Interviewer: What chemical problem does this site on small ribosomal subunit protein bS6, from Desulfobacterales, pose for a nanobody?

Designer: It is a face of beta strands where hydrophobic side chains lie among charged ones. A binder has to cover the greasy parts without burying charges that lack partners. All structures and outcomes here are computed predictions, untested by experiment.

Interviewer: The target sequence is: MRRYETMVIVESDLPSEKRDPLFERMEETISQHGGMLIARDDWGTRKLAYEIKKKSRGYYLRLDYCGNGGLVSELERFCRIDDRVLKYMTVLLEKDADMAAIKAEMAKAEAAEASSAAEDADAAEATPAQEDAEKPETAEEE

The starting nanobody is: QVQLQESGGGLVQPGGSLRLSCAASGTVSDLNSMGWYRQAPGKERELVASIYSDFGDNYAESVEGRFTISRDNVKNTLYLQMNSLKPEDTAMYYCRDFRTDSWGQGTQVTVSS

The predicted pose of the binder on its target:
């Protein structure tokens, strides 16, 4: 499989009820064509370097995924025909993506996030006790 | 595998300036797909600026005109110049390489009179 990055800019004045289904169809296109989404990064509304369809701002979405040229062609066809899409571009990141390594990194990131959430809960529970312990009760020799 | 290290944070008065640095090392980073995030306590992490080679520099509305992202490919370093700082800019600032999904440890920026 190859790894791709597709950046999509859509009209920024779309309400989320219209924007979210548009992005969901893009993600669905990836999965239905045998691809795997690695990351979706919503960059939000940004100023364009130049006007596109008389718009000066756009909503940026970064899709990082694995697939083949057929998938990319279909995703870009969808972006090309939808009037809400202002601009899109795909970059080939890796010609021979290591799917096992990518899946392992994604699993590690999820485990680290879960562990961090548990530590935040423990830290919140312990923080009042440590703040009380900051009072110079012991061994402050300065 | 990219290692990122931020520096340049600190305490500054409203209207002041800071320049953040993000040194990239390890596996070659593509400095053409990187960004700066910030996270205030109790808030979600926010992308404030990014470089993407074919789309250029971009900025969140809240920092547009005040912040400038740049890079030095010789030093493998990403910069964020922050001018006209406001109390609402107070946050931990992180640099990120999008393609390796690598994050730095963060540098604290505090804007207070």

With each chain numbered sequentially, rather than by an antibody scheme, how do they meet?

Designer: The binder's CDR2 loop lies across target M7, I9, W43 and M89, while CDR3 pairs arginines with target E5 and D41. The framework also makes contact. Each design is compared with the parent sequence, meaning the best one so far.

Interviewer: What happens with Y52F/F55I in CDR2?

Designer: Binder Y52 hydrogen-bonds to target E5 and rests against M7 and W43, while binder F55 contacts target M7, I9, Y60, K87 and M89. The pair is predicted to weaken binding greatly. No reliable pose emerges, so neither mutation can be singled out.

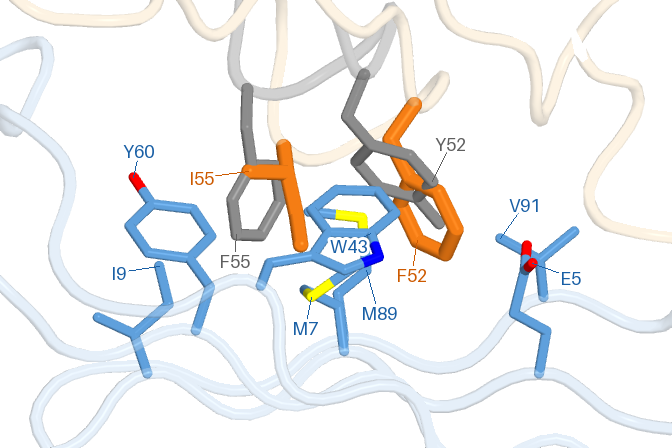
Y52F/F55I near target E5, M7, I9 and W43, with old side chains gray, new ones orange and target residues blue. The close-ups each come from a single predicted structure, whose polar contacts are dashed; the description keeps to bonds found in a majority of the models.

Interviewer: And D54M/F55L?

Designer: Binder D54, also in CDR2, lies against target M89, part of the patch that binder F55 covers. Predicted binding is sharply reduced, and the placement is uncertain. Leucine is hydrophobic but may not reproduce the ring's fit, and removing the aspartate could alter the loop's turn.

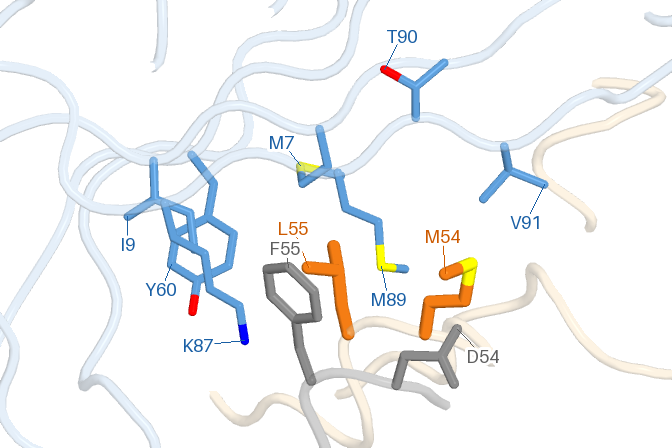
D54M/F55L beside target M7, I9, Y60 and M89.

Interviewer: What about D54M/R99E?

Designer: Binder D54 touches target M89. In CDR3, R99 forms a salt bridge with target E5, a backbone hydrogen bond with R3 and a contact with L93. This design is predicted to bind far more weakly. There is no dependable structure, though glutamate near target E5 could turn attraction into repulsion.

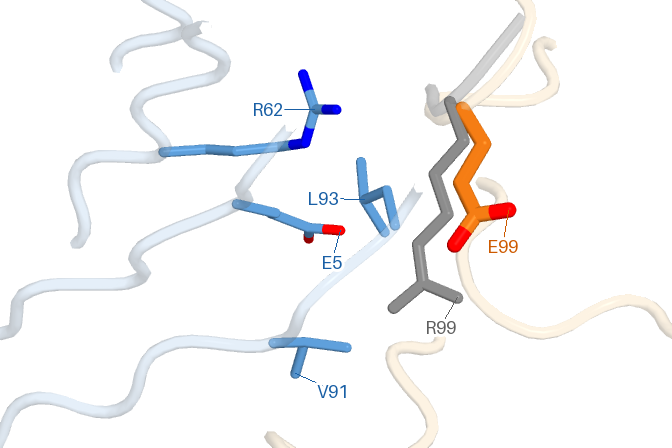
R99E overlaid on the parent pose, near target E5, R62, V91 and L93.

Interviewer: How does S33I/F55I fare?

Designer: S33, in the binder's CDR1, only grazes target E5 and R62, whereas binder F55 covers the patch around target M7. The design is far inferior by the score, with no trustworthy pose. Isoleucine at 33 may suit those charged neighbours poorly, but its effect is entangled with losing the ring.

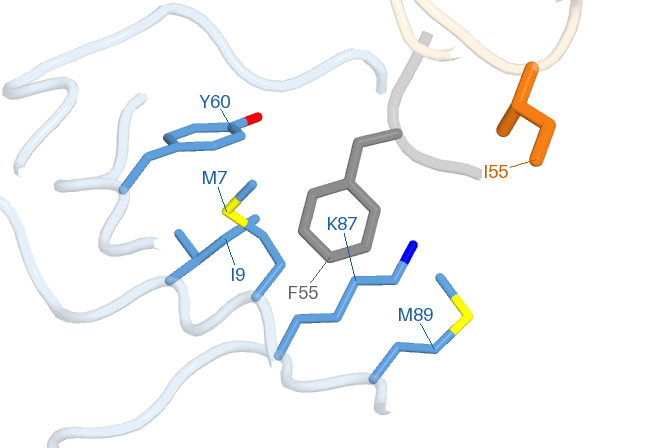
F55I overlaid on the parent pose, among target M7, I9, Y60, K87 and M89.

Interviewer: What does N58S/R99Y do?

Designer: N58, in CDR2, sits against target W43 and R46, and binder R99 pairs with target E5. Predicted binding is greatly reduced. The new contacts are unclear, although tyrosine cannot supply the positive charge for that pairing.

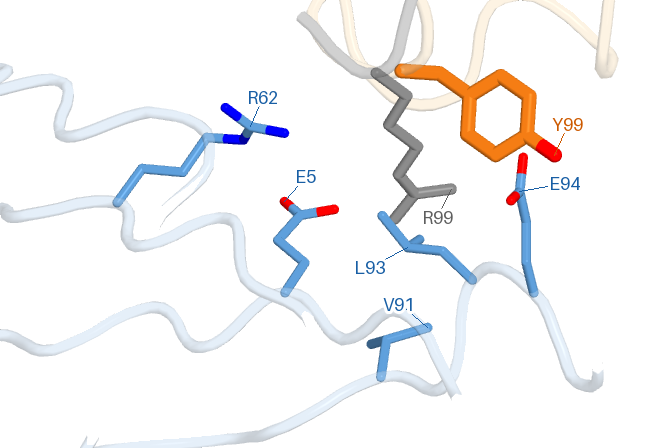
R99Y superimposed on the parent pose, near target E5, L93 and E94.

Interviewer: And Y52F/N58I?

Designer: Both original residues touch target W43, and binder Y52 also hydrogen-bonds to target E5. The combination is predicted to bind much more weakly. It removes polar groups at both positions, but without a credible pose the cause stays open.

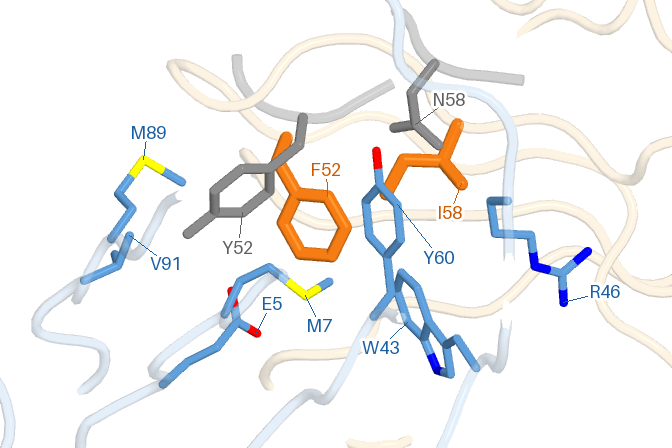
Y52F/N58I with target E5, M7, W43, R46 and Y60.

Interviewer: What comes of D54I/F55Y?

Designer: Binder D54 and F55 share target M89, and the ring reaches on to M7 and I9. These mutations are predicted to weaken binding severely, leaving the arrangement uncertain. Keeping a ring is not enough here. The added hydroxyl might be awkward to bury, or the branched isoleucine might strain the loop.

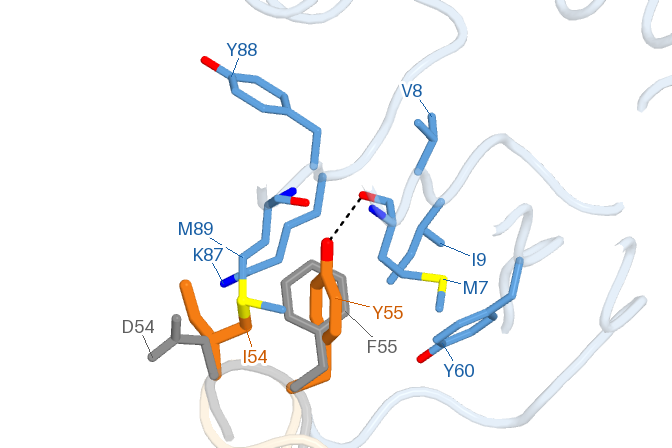
D54I/F55Y beside target M7, I9, Y60, K87 and M89.

Interviewer: How about D54N/Y59R?

Designer: Binder D54 contacts target M89, while Y59, in the same loop, just brushes target R46. Predicted binding is much reduced, and no pose is convincing. Such modest original contacts do not explain so large a loss.

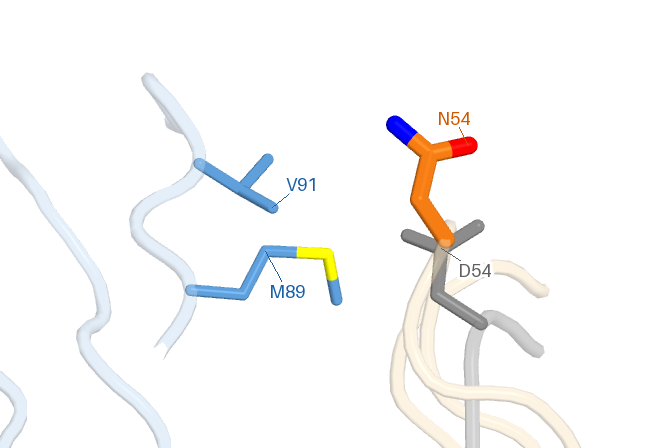
D54N next to target M89 and V91.

Interviewer: In CDR3, what is the effect of F98L/R99F?

Designer: Binder F98 lies against target W43 and R62, with a backbone hydrogen bond to the latter, and binder R99 pairs with target E5. The result is far inferior by the score. The complex cannot be placed reliably, and losing either the ring at 98 or the charge at 99 could contribute.

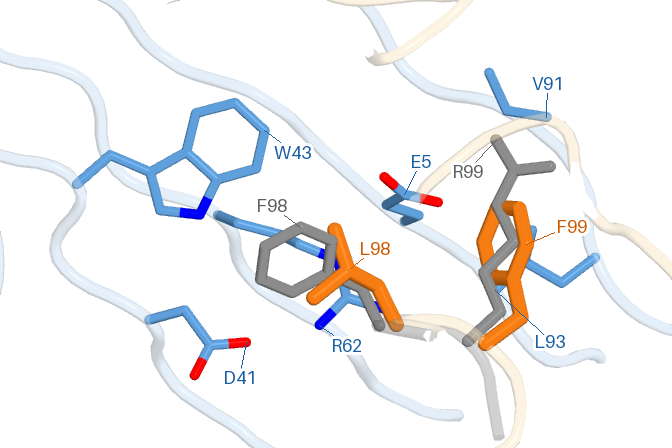
F98L/R99F laid over the parent pose, with target E5, D41, W43 and R62.

Interviewer: And F55G/N58S?

Designer: Binder F55 covers the patch around target M7, and binder N58 meets target W43 and R46. Predicted binding is reduced. The nanobody adopts a different pose in which neither new residue keeps a steady contact. Glycine leaves nothing to cover the patch, which may encourage the move.

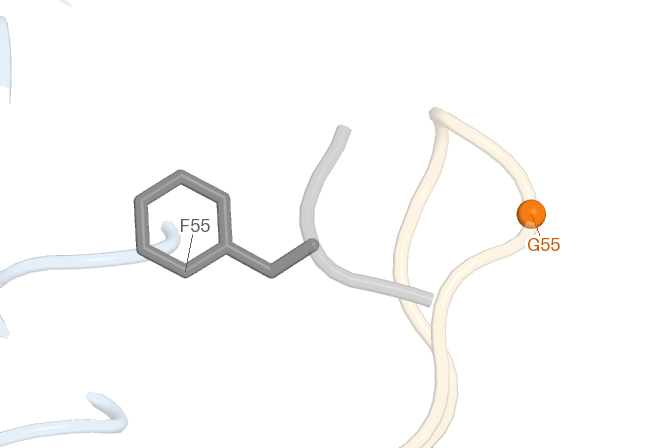
F55G with the old binder laid onto the new pose, and no target residue near enough to draw.

Interviewer: What happens with Y52F/N58S?

Designer: The parent sequence is still the starting one, with Y52 hydrogen-bonded to target E5 and N58 against target W43 and R46. This design is predicted to bind far more tightly and becomes the parent sequence.

Binder F52 gives up the hydrogen bond but contacts target E5, T6, M7, W43 and V91, while binder S58 meets target R46 and Y60. Elsewhere, binder S33 gains a hydrogen bond to target R62, binder F98 reaches target D41, and binder D54 leaves target M89.

Interviewer: Can the mutations be separated?

Designer: Partly. This differs from Y52F/N58I only at 58, so alongside F52, serine is strongly favored over isoleucine. A small polar residue may let the ring settle against the sheet. Yet N58S also appears in losing designs, and neither mutation is seen alone, so the gain belongs to the pair.

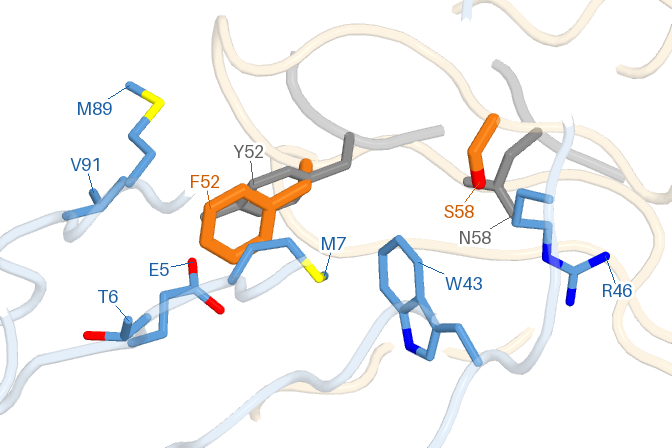
Y52F/N58S among target E5, T6, M7, W43, R46 and V91.

Interviewer: On that parent sequence, what does S29I/S33T do?

Designer: Both lie in CDR1. S29 has no persistent target contact, while S33 now hydrogen-bonds to target E5 and R62. Predicted binding is improved, and both mutations are carried forward. Binder I29 makes no steady contact either. T33 keeps the bond to target E5, loses the one to R62, and nestles against E5 and W43. Threonine plausibly adds packing through its methyl group while retaining a hydroxyl, though an indirect effect of I29 remains possible.

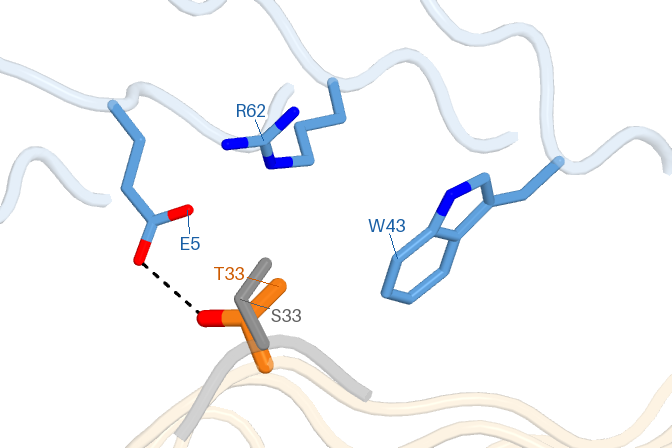
S33T beside target E5, W43 and R62.

Interviewer: How does G56L/R99Y compare?

Designer: G56, in CDR2, makes no lasting contact, while binder R99 engages target R3, E5 and L93. The pair is predicted to weaken binding greatly. In a shifted pose, binder L56 touches target M89, and Y99 keeps target R3 and L93 and hydrogen-bonds to E94. The salt bridge is gone, binder T33 stops packing against target E5, and binder F55 leaves target M7 and I9. The new contacts apparently do not repay these losses.

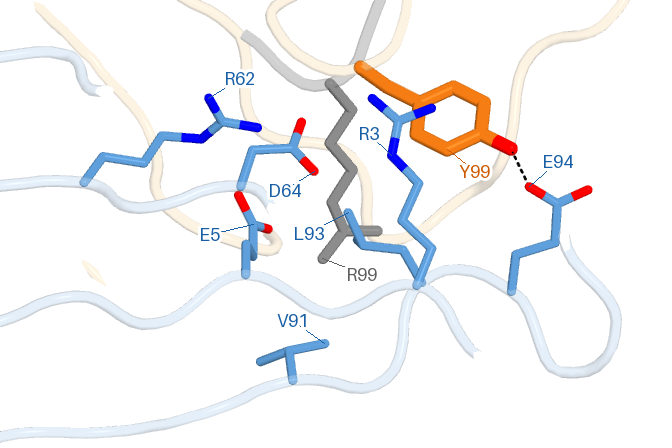
R99Y with target R3, E5, L93 and E94.

Interviewer: And F55I/G56L?

Designer: Binder F55 spans target M7, I9, Y60, K87 and M89, beside the unengaged G56. Predicted binding is essentially unchanged, so the parent sequence stays. The pose shifts, with I55 only skimming target M89 and V91 while L56 meets target Y60. Binder N32 and F52 gain contacts with target L93 and T6, respectively. Target E5 loses its packing with binder T33 and R99, along with the salt bridge. The new packing may compensate, so neither the ring at 55 nor that bridge seems indispensable in every pose.

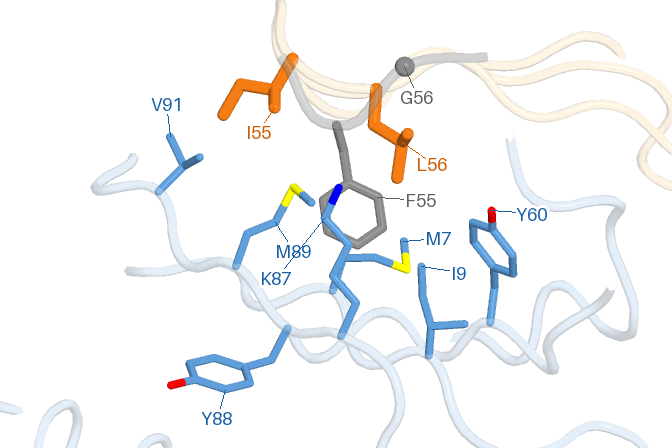
F55I/G56L near target M7, I9, Y60, M89 and V91.

Interviewer: What about F55I/R99Y?

Designer: Binder F55 holds the patch around target M7, and binder R99 the region around target E5. This design is predicted to bind far more weakly. As the pose moves, I55 touches target I9, Y60 and K87, and Y99 retains only target L93. Packing of binder T33 against target E5 and binder F52 against target W43 is lost. Since F55I and G56L are tolerated together but each fares badly with R99Y, replacing the arginine is the likelier cause.

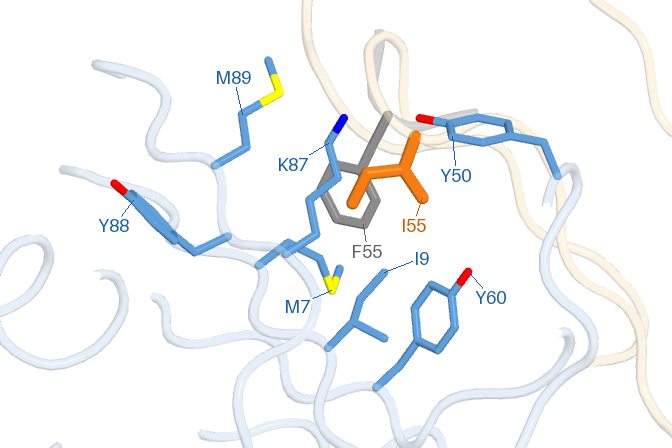
F55I among target M7, I9, Y60, K87 and M89.

Interviewer: What is the result of R96F/F98L?

Designer: In CDR3, R96 forms a salt bridge with target D41, and F98 rests against target D41, W43 and R62. Predicted binding is sharply reduced, with no reliable pose. Removing a charge partner and an aromatic ring from the same corner may be responsible, in unknown proportions.

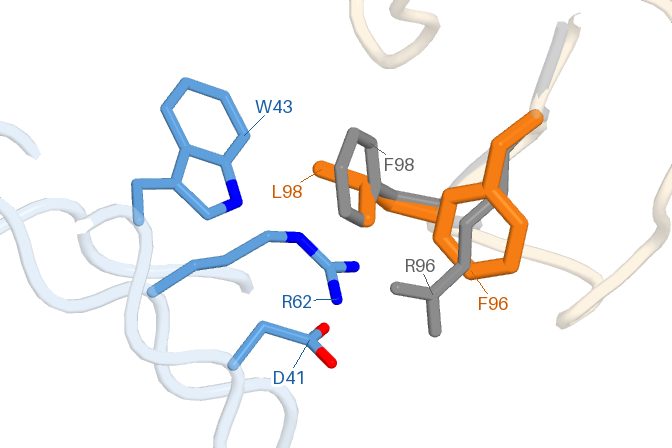
R96F/F98L overlaid on the parent pose, by target D41, W43 and R62.

Interviewer: And S50T/F98Y?

Designer: S50, in CDR2, touches target W43, which binder F98 also contacts along with target D41 and R62. The design is far inferior by the score. Both new residues keep those partners, but the pose shifts, and target E5 loses its packing with binder T33 and R99 as well as the salt bridge. Extra bulk near target W43 may displace the binder. F55I/G56L tolerates the same losses, so they are not a full explanation.

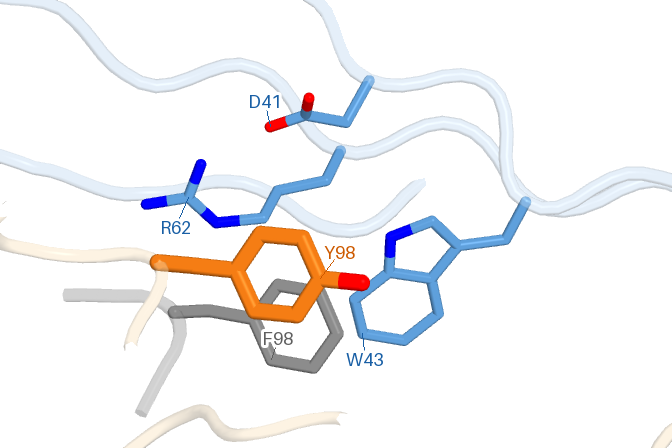
F98Y beside target D41, W43 and R62.

Interviewer: Which design is best overall?

Designer: The one carrying S29I/S33T/Y52F/N58S. It has a confidently modelled interface and is predicted to bind far more tightly than the start.

Its sequence is: QVQLQESGGGLVQPGGSLRLSCAASGTVIDLNTMGWYRQAPGKERELVASIFSDFGDSYAESVEGRFTISRDNVKNTLYLQMNSLKPEDTAMYYCRDFRTDSWGQGTQVTVSS

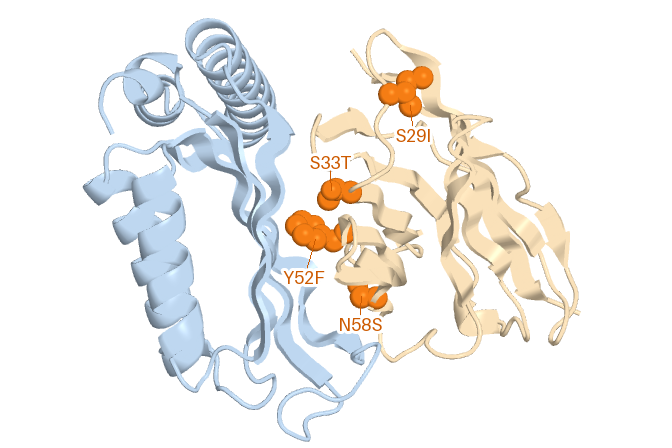
The whole final complex, with the target pale blue, the binder pale orange and side chains that differ from the start as orange spheres.

Interviewer: What does this target want from a binder?

Designer: The predictions favor phenylalanines across the sheet: binder F52 over target M7, W43, M89 and V91, F55 over the patch including target I9 and Y60, and F98 against target W43 and R62. They favor small hydroxyl-bearing residues alongside these rings, with binder T33 bonding to target E5, S50 beside target W43, and S58 by target R46 and Y60. Binder R96 and R99 supply positive partners for target D41 and E5. Framework L47 contacts target W43 and R46, and framework E64 meets target K47, though neither is varied.

The predictions disfavor isoleucine at binder 58 and designs that replace the CDR3 arginines or enlarge 50 and 98 together. Replacing F55 usually accompanies a loss, with F55I/G56L the exception. Because the mutations come in pairs, most of these preferences are inferences, but together they point to flat hydrophobic rings, small polar neighbours and partners for the target's acidic side chains.